Biochemist: The target is the archaeal UPF0235 protein EYG36_05570, and the binder is an antibody Fv, numbered sequentially along each chain.

Target: MPPDWLREADGASILDIYVQASANKTEIIGIEPWRERLKISVTARPRGGEANREVLQALAEWTGARASELSIVSGHSSRRKSVRIERIGPSRINALLED

Starting design: VH: QVQLVQSGAEVKKPGASVKVSCKASGYTFTRYYMNWVRQAPGQGLEWMGWIDPENGGTDYAQKVQGRVTMTADTSTSTAYMDLRSLRSDDTAVYYCARPVDDDSESDEEVWGQGTTVTVSS VL: DIVMTQTPLSLSVTPGQPASISCKSSQSNNDDIYLHLAYWYLQKPGQPPQLLIYELSNRASGVPDRFSGSGSGTDFTLKISRVEAEDVGIYYCMQIYDDTDTFGQGTKVEIK

What does the site look like?

Structural biologist: It is rich in arginine, with two loops, Arg45 to Gly48 and Gly75 to Arg79, bordered by strands and a helix. Every structure and outcome here is a computed prediction, with no measurement behind it.

Biochemist: What do heavy-chain T30Y and light-chain E55S do?

Structural biologist: The Thr30 backbone hydrogen-bonds to target Arg79, and Glu55 to target Ser77. With both mutations, computed binding goes down. No reliable complex emerges, so the cause is unclear, and the starting design remains the current lead.

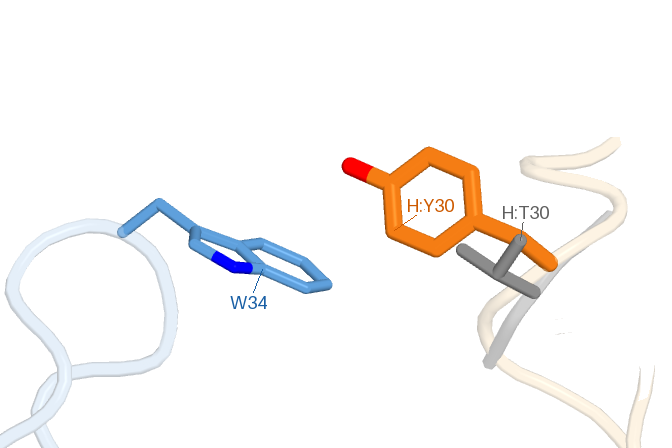
Heavy-chain T30Y is placed on the earlier pose near target Trp34, with the old side chain gray, the new one orange and the target blue. The close-ups each come from a single predicted structure, whose polar contacts are dashed; the text goes by what most predictions agree on, which may be fewer bonds.

Biochemist: And heavy-chain R31G with E54N?

Structural biologist: Arg31 lies against target Arg80 despite their like charges, while Glu54 pairs with target Arg35 and Arg79 and hydrogen-bonds to Tyr18. Predicted affinity is lower, and the placement is uncertain. Losing the acid may outweigh any relief from repulsion.

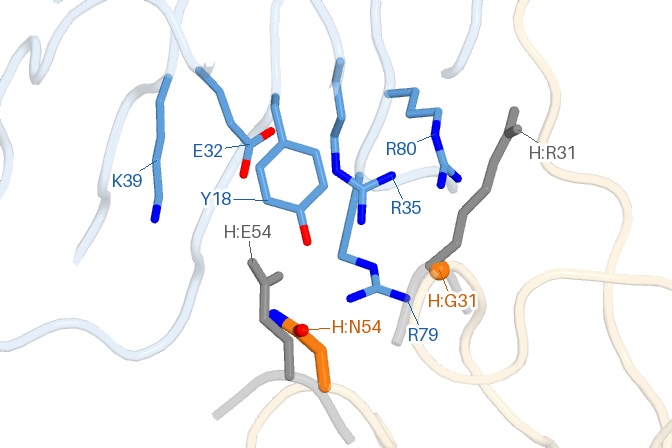
Heavy-chain R31G and E54N appear with target Tyr18, Arg35, Arg79 and Arg80.

Biochemist: What about heavy-chain D103E and light-chain N29V?

Structural biologist: Asp103 forms a salt bridge with target Arg37 and rests on Arg80; Asn29 has no steady contact. Predicted affinity increases greatly, making this the current lead. Glu103 keeps both contacts and adds hydrogen bonds to target Ser74 and Ser82, despite nearing Asp16. Val29 only grazes target Arg53. Glutamate's extra reach is a plausible reason, though the mutations are not separated.

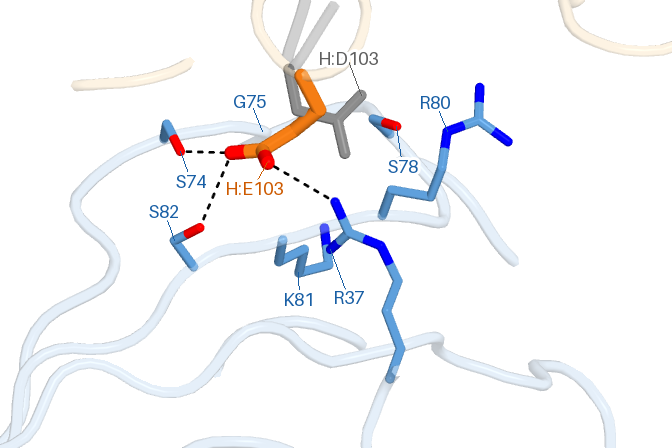
Heavy-chain D103E is shown with target Arg37, Ser74, Arg80 and Ser82.

Biochemist: How do light-chain I96Q and D99E fare?

Structural biologist: In CDR-L3, Ile96 rests against target Arg47, and Asp99 against target Arg45. Computed binding goes down sharply. Both replacements keep those partners, so the contacts do not explain the drop.

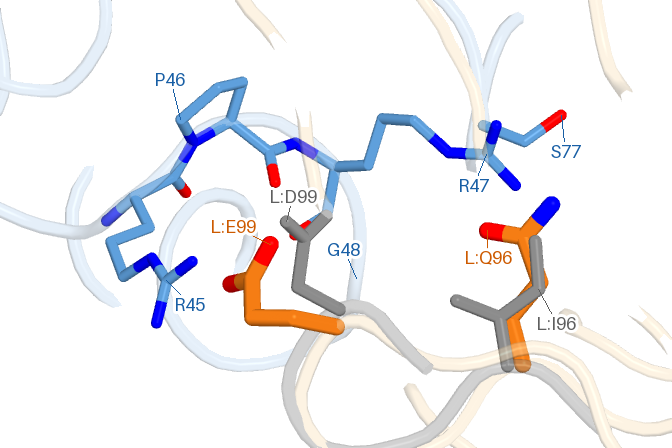
Light-chain I96Q and D99E appear with target Arg45, Pro46 and Arg47.

Biochemist: Suppose heavy-chain E103D comes with light-chain Y34D?

Structural biologist: Glu103 holds target Arg37, Ser74 and Ser82, while Tyr34 touches target Gly49 and hydrogen-bonds to Glu50. Predicted affinity is about the same, and the current lead stays. Asp103 loses the serines but pairs with target Arg37 and Arg80, and Asp34 pairs with target Arg53. New salt bridges may offset the lost hydrogen bonds.

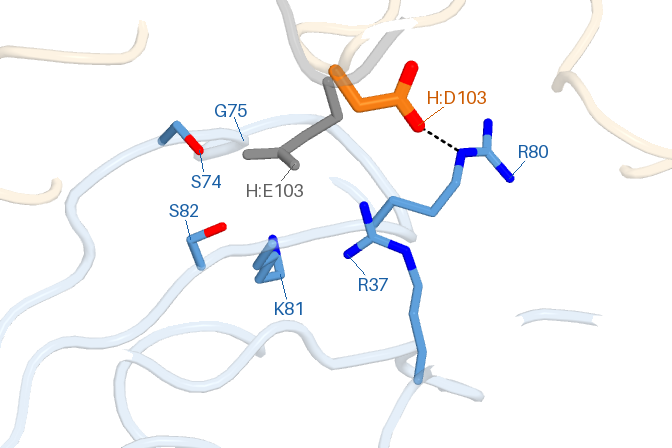
Heavy-chain E103D is drawn with target Arg37, Ser74, Arg80 and Ser82.

Biochemist: What of heavy-chain D101G and D102S, plus light-chain Y39W?

Structural biologist: Asp101 brushes target Ser78 and Arg80, Asp102 hydrogen-bonds to the target's Gly75 backbone, and Tyr39 to target Ser77. Predicted affinity is much lower, with no dependable arrangement of the complex. Removing acids from CDR-H3 may weaken its attraction to this basic site, or tryptophan may be too bulky.

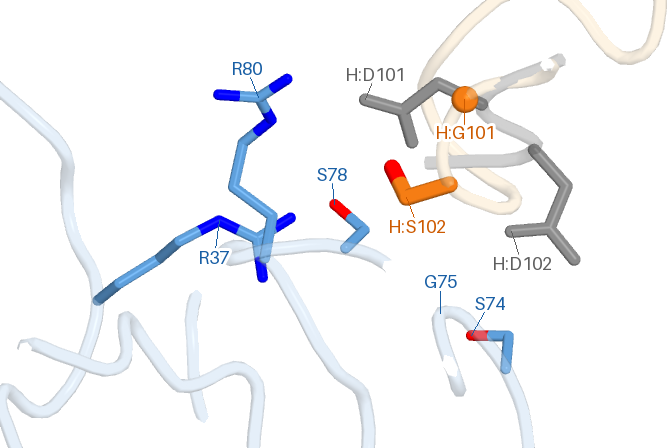
Heavy-chain D101G and D102S are overlaid on the earlier pose near target Ser74, Gly75 and Ser78.

Biochemist: And heavy-chain T30P with D102N?

Structural biologist: Thr30 now only skims target Arg79, and Asp102 contacts target Ser74 and Gly75. Computed binding is essentially unchanged, so neither mutation is kept. Pro30 stays marginal. Asn102 hydrogen-bonds to target Ser74 and the Arg80 backbone, while heavy-chain Glu103 trades its serine bonds for a salt bridge to target Arg80, apparently an even exchange.

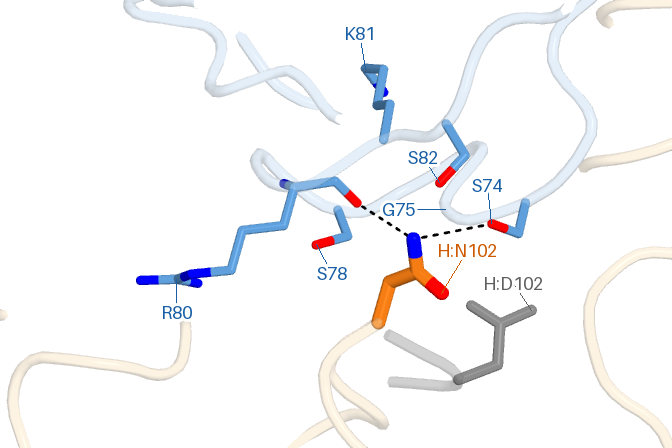
Heavy-chain D102N appears with target Ser74, Gly75 and Arg80.

Biochemist: What happens with heavy-chain G57E and light-chain D32E?

Structural biologist: Neither original residue touches the target consistently. Computed binding goes up, and this becomes the current lead. Glu57 just reaches target Ser22 and Pro46, and Glu32 has no steady partner. The contacts explain little, though added negative charge may suit the site.

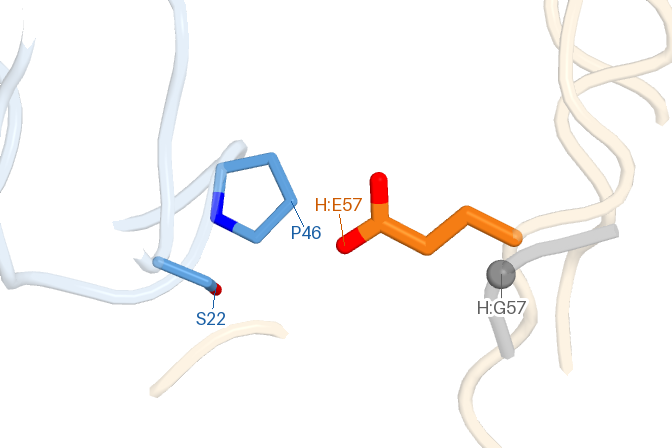
Heavy-chain G57E is shown with target Ser22 and Pro46.

Biochemist: What if the heavy-chain acids swap, as D102E and E103D?

Structural biologist: Asp102 bonds to the target's Gly75 backbone, and Glu103 reaches target Arg37, Ser74 and Arg80 through Ser82. Predicted affinity decreases. Glu102 lies against target Ser74 and Gly75 without the hydrogen bond, and Asp103 keeps only target Arg37. Since net charge is unchanged, side-chain length seems to matter.

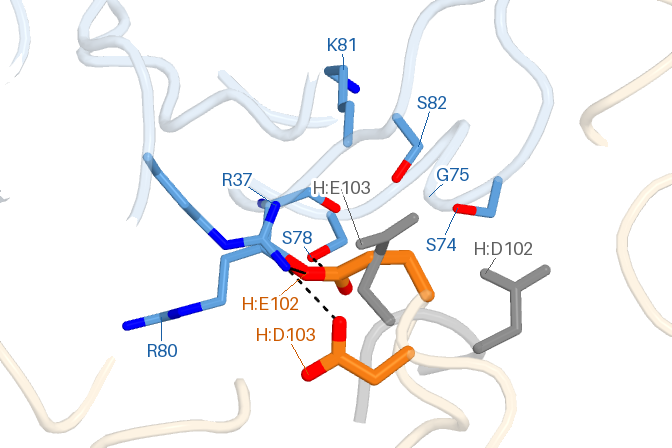
Heavy-chain D102E and E103D appear with target Arg37, Ser74, Gly75 and Ser82.

Biochemist: How about heavy-chain D101L with light-chain Y34V?

Structural biologist: Asp101 hydrogen-bonds to target Ser78, and Tyr34 to target Glu50. Here predicted affinity is far lower. Leu101 hardly meets target Ser78, and Val34 only grazes target Arg53. Neither side chain can hydrogen-bond, which probably contributes.

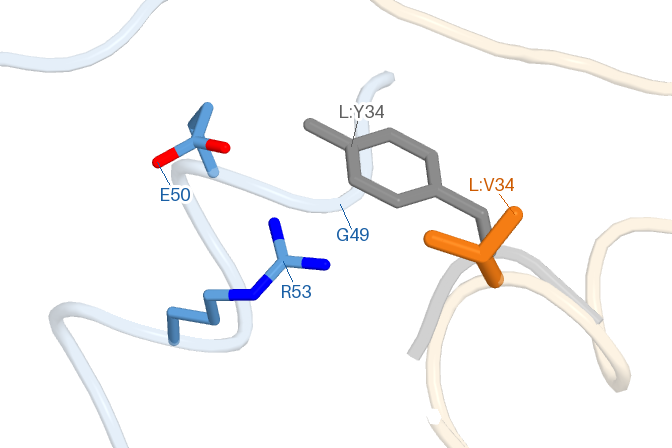
Light-chain Y34V is drawn with target Gly49, Glu50 and Arg53.

Biochemist: And two heavy-chain tyrosines, D102Y and E103Y?

Structural biologist: Between them, those acids engage target Arg37, Ser74, Gly75 and Ser82. Computed binding goes down steeply, leaving no trustworthy pose to inspect. Large neutral rings would forfeit the salt bridge and might crowd this patch.

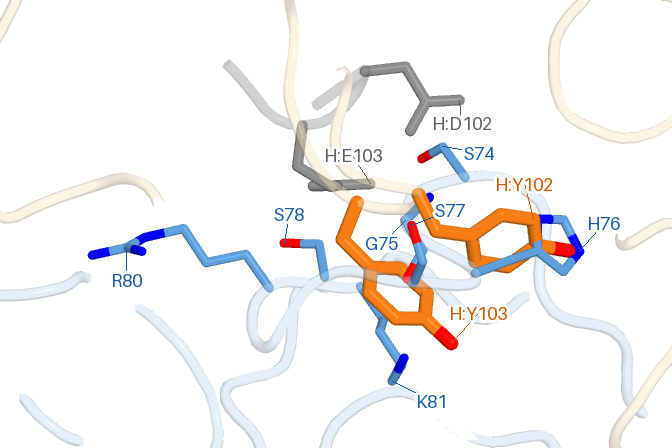
Heavy-chain D102Y and E103Y are set on the earlier pose beside target Ser74, Gly75 and Arg80.

Biochemist: What follows from heavy-chain S106D with light-chain L35S and H36V?

Structural biologist: Only His36 has a steady partner, target His76. Predicted affinity is higher, and all three mutations enter the current lead. Val36 still rests on target His76, while Asp106 and Ser35 make no lasting contact. Extra negative charge or a changed CDR-L1 shape could help, but the contacts offer no clear cause.

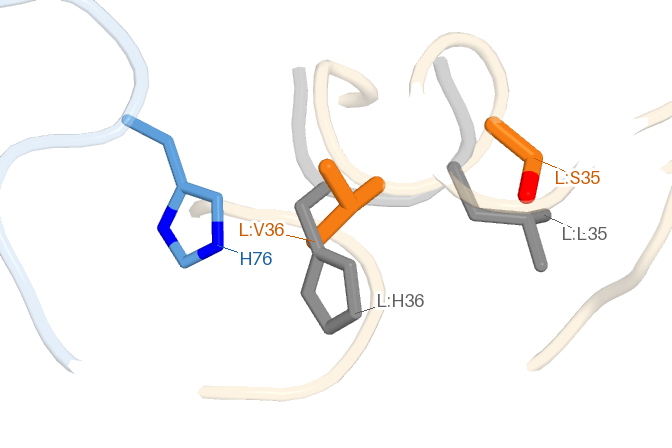
Light-chain H36V and L35S appear with target His76.

Biochemist: What do heavy-chain Y33N and E54Y do alongside light-chain L37I?

Structural biologist: Tyr33 lies against target Arg47, Glu54 pairs with target Arg35 and Arg80, and Leu37 touches target Gly48 and His76. Predicted affinity decreases greatly, and the antibody cannot be placed with confidence. Lost aromatic packing and lost salt bridges are both plausible causes.

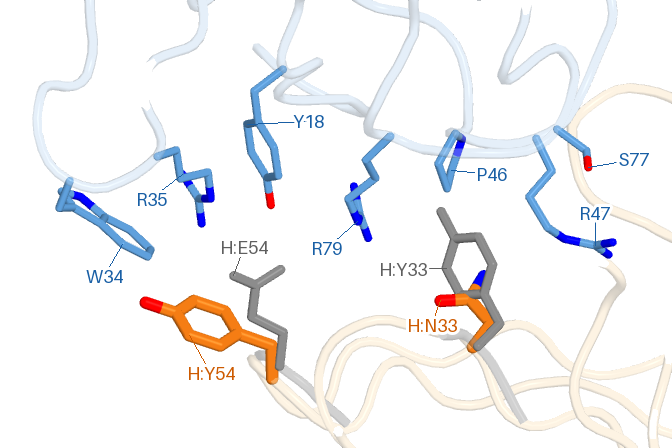
Heavy-chain Y33N and E54Y are overlaid on the earlier pose near target Arg35, Arg47 and Arg79.

Biochemist: And heavy-chain E103D with light-chain Y34T?

Structural biologist: Glu103 spans target Arg37, Ser74 and Ser82, and Tyr34 bonds to target Glu50. Computed binding goes down. Asp103 retains target Arg37 and Ser74 but misses Ser82, and Thr34 only brushes target Gly49 and Arg53. Unlike aspartate there, threonine offers no salt bridge that might compensate.

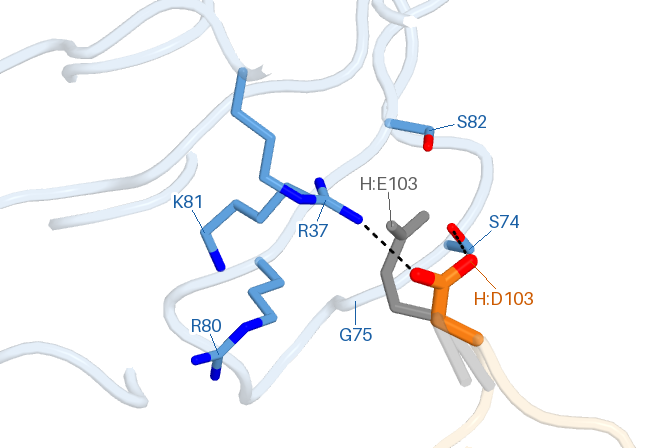
Heavy-chain E103D is shown beside target Arg37, Ser74 and Ser82.

Biochemist: What if heavy-chain E103D accompanies light-chain I33F?

Structural biologist: Glu103 starts with the same network, and Ile33 sits against target Gly49, Asn52 and Arg53. Predicted affinity is lower. Phe33 spreads across target Arg53, Leu56, Gln57, Ala60 and Ala67, but Asp103 merely touches target Ser74. The broader packing apparently cannot make up for the lost polar bonds.

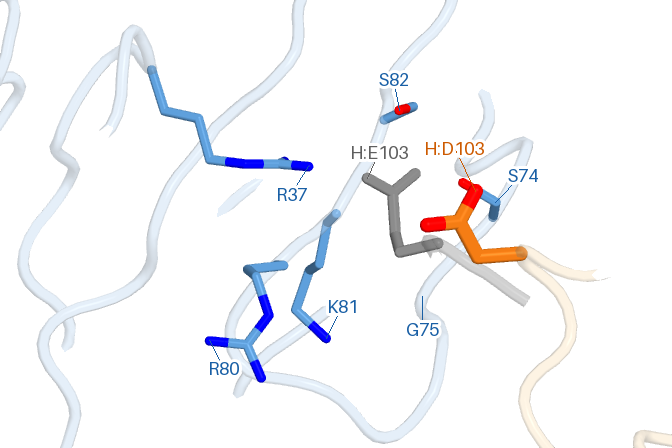
Target Arg37, Ser74 and Arg80 are drawn around heavy-chain E103D.

Biochemist: How does heavy-chain E103D fare with light-chain V36H?

Structural biologist: Glu103 again holds its arginine and serines, and Val36 contacts target His76. Computed binding goes down a long way. Asp103 keeps only target Arg37, His36 still meets target His76, and heavy-chain Asp101 loses target Ser78. The shorter acid probably costs something, but histidine's share is unresolved.

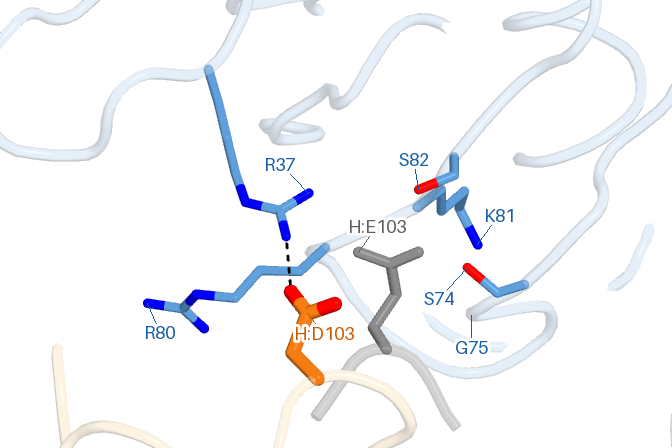
Heavy-chain E103D appears with target Arg37, Lys81 and Ser82.

Biochemist: And heavy-chain D102P and E103D with light-chain D99G?

Structural biologist: The heavy-chain pair contacts target Arg37, Ser74, Gly75 and Ser82, while Asp99 now holds target Arg47 through a salt bridge and backbone hydrogen bonds. Predicted affinity decreases sharply. The pose shifts, and Pro102 and Gly99 make only glancing contacts, although Asp103 pairs with target Arg37 and Arg80. Loosening both loops together is a likely cause.

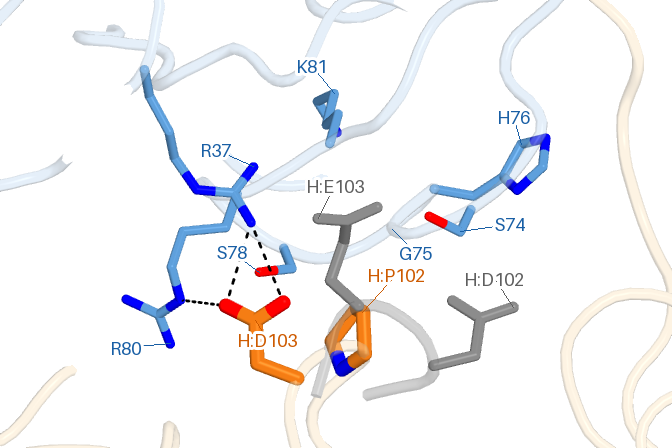
Heavy-chain D102P and E103D are shown with target Arg37, Gly75 and Arg80.

Biochemist: Which design comes out best overall?

Structural biologist: The current lead, carrying heavy-chain G57E, D103E and S106D with light-chain N29V, D32E, L35S and H36V. Its predicted affinity is far higher than the starting design's, and its interface is modelled with confidence.

Final design: VH: QVQLVQSGAEVKKPGASVKVSCKASGYTFTRYYMNWVRQAPGQGLEWMGWIDPENGETDYAQKVQGRVTMTADTSTSTAYMDLRSLRSDDTAVYYCARPVDDESEDDEEVWGQGTTVTVSS VL: DIVMTQTPLSLSVTPGQPASISCKSSQSVNDEIYSVLAYWYLQKPGQPPQLLIYELSNRASGVPDRFSGSGSGTDFTLKISRVEAEDVGIYYCMQIYDDTDTFGQGTKVEIK

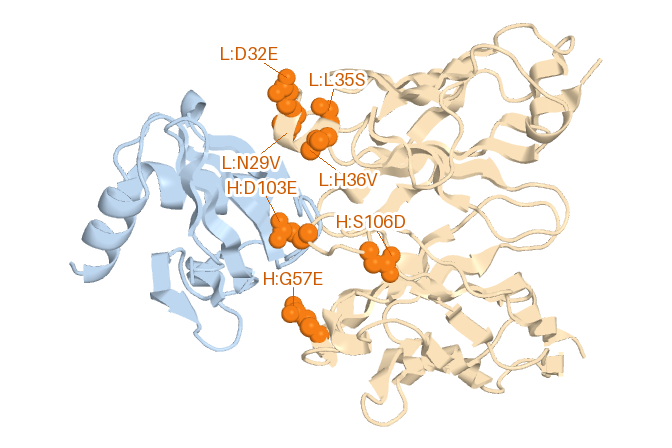
The whole final complex shows the target in pale blue, the binder in pale orange and side chains that differ from the start as orange spheres.

Biochemist: So what does this target want from a binder?

Structural biologist: The predictions favor acids facing its arginines. Heavy-chain Asp52 and Glu57 pair with target Arg79, heavy-chain Glu54 with target Arg35 and Arg80, and heavy-chain Asp59 with target Arg45. Light-chain Asp99 and Asp101 meet target Arg47, and light-chain Asp31 meets target Arg53. Several of these are never varied, so their value is inferred from the modelled structure.

In the heavy-chain CDR-H3, the favored pattern is Asp101 bonding to target Ser78, a short aspartate or asparagine at 102, and glutamate at 103, long enough to reach target Arg37, Ser74 and Ser82 together. Packing comes from heavy-chain Tyr33 and Trp50 and light-chain Ile96 around target Arg47, and from light-chain Val36 and Leu37 on target His76. Light-chain position 34 seems to need a polar partner, as tyrosine finds in target Glu50 or aspartate in target Arg53.

The predictions disfavor designs that put bulky or nonpolar residues in place of the contacting acids, and usually those that shorten heavy-chain Glu103. Because the mutations come in groups, these preferences are inferences, but they suggest that an acid needs suitable reach as well as charge.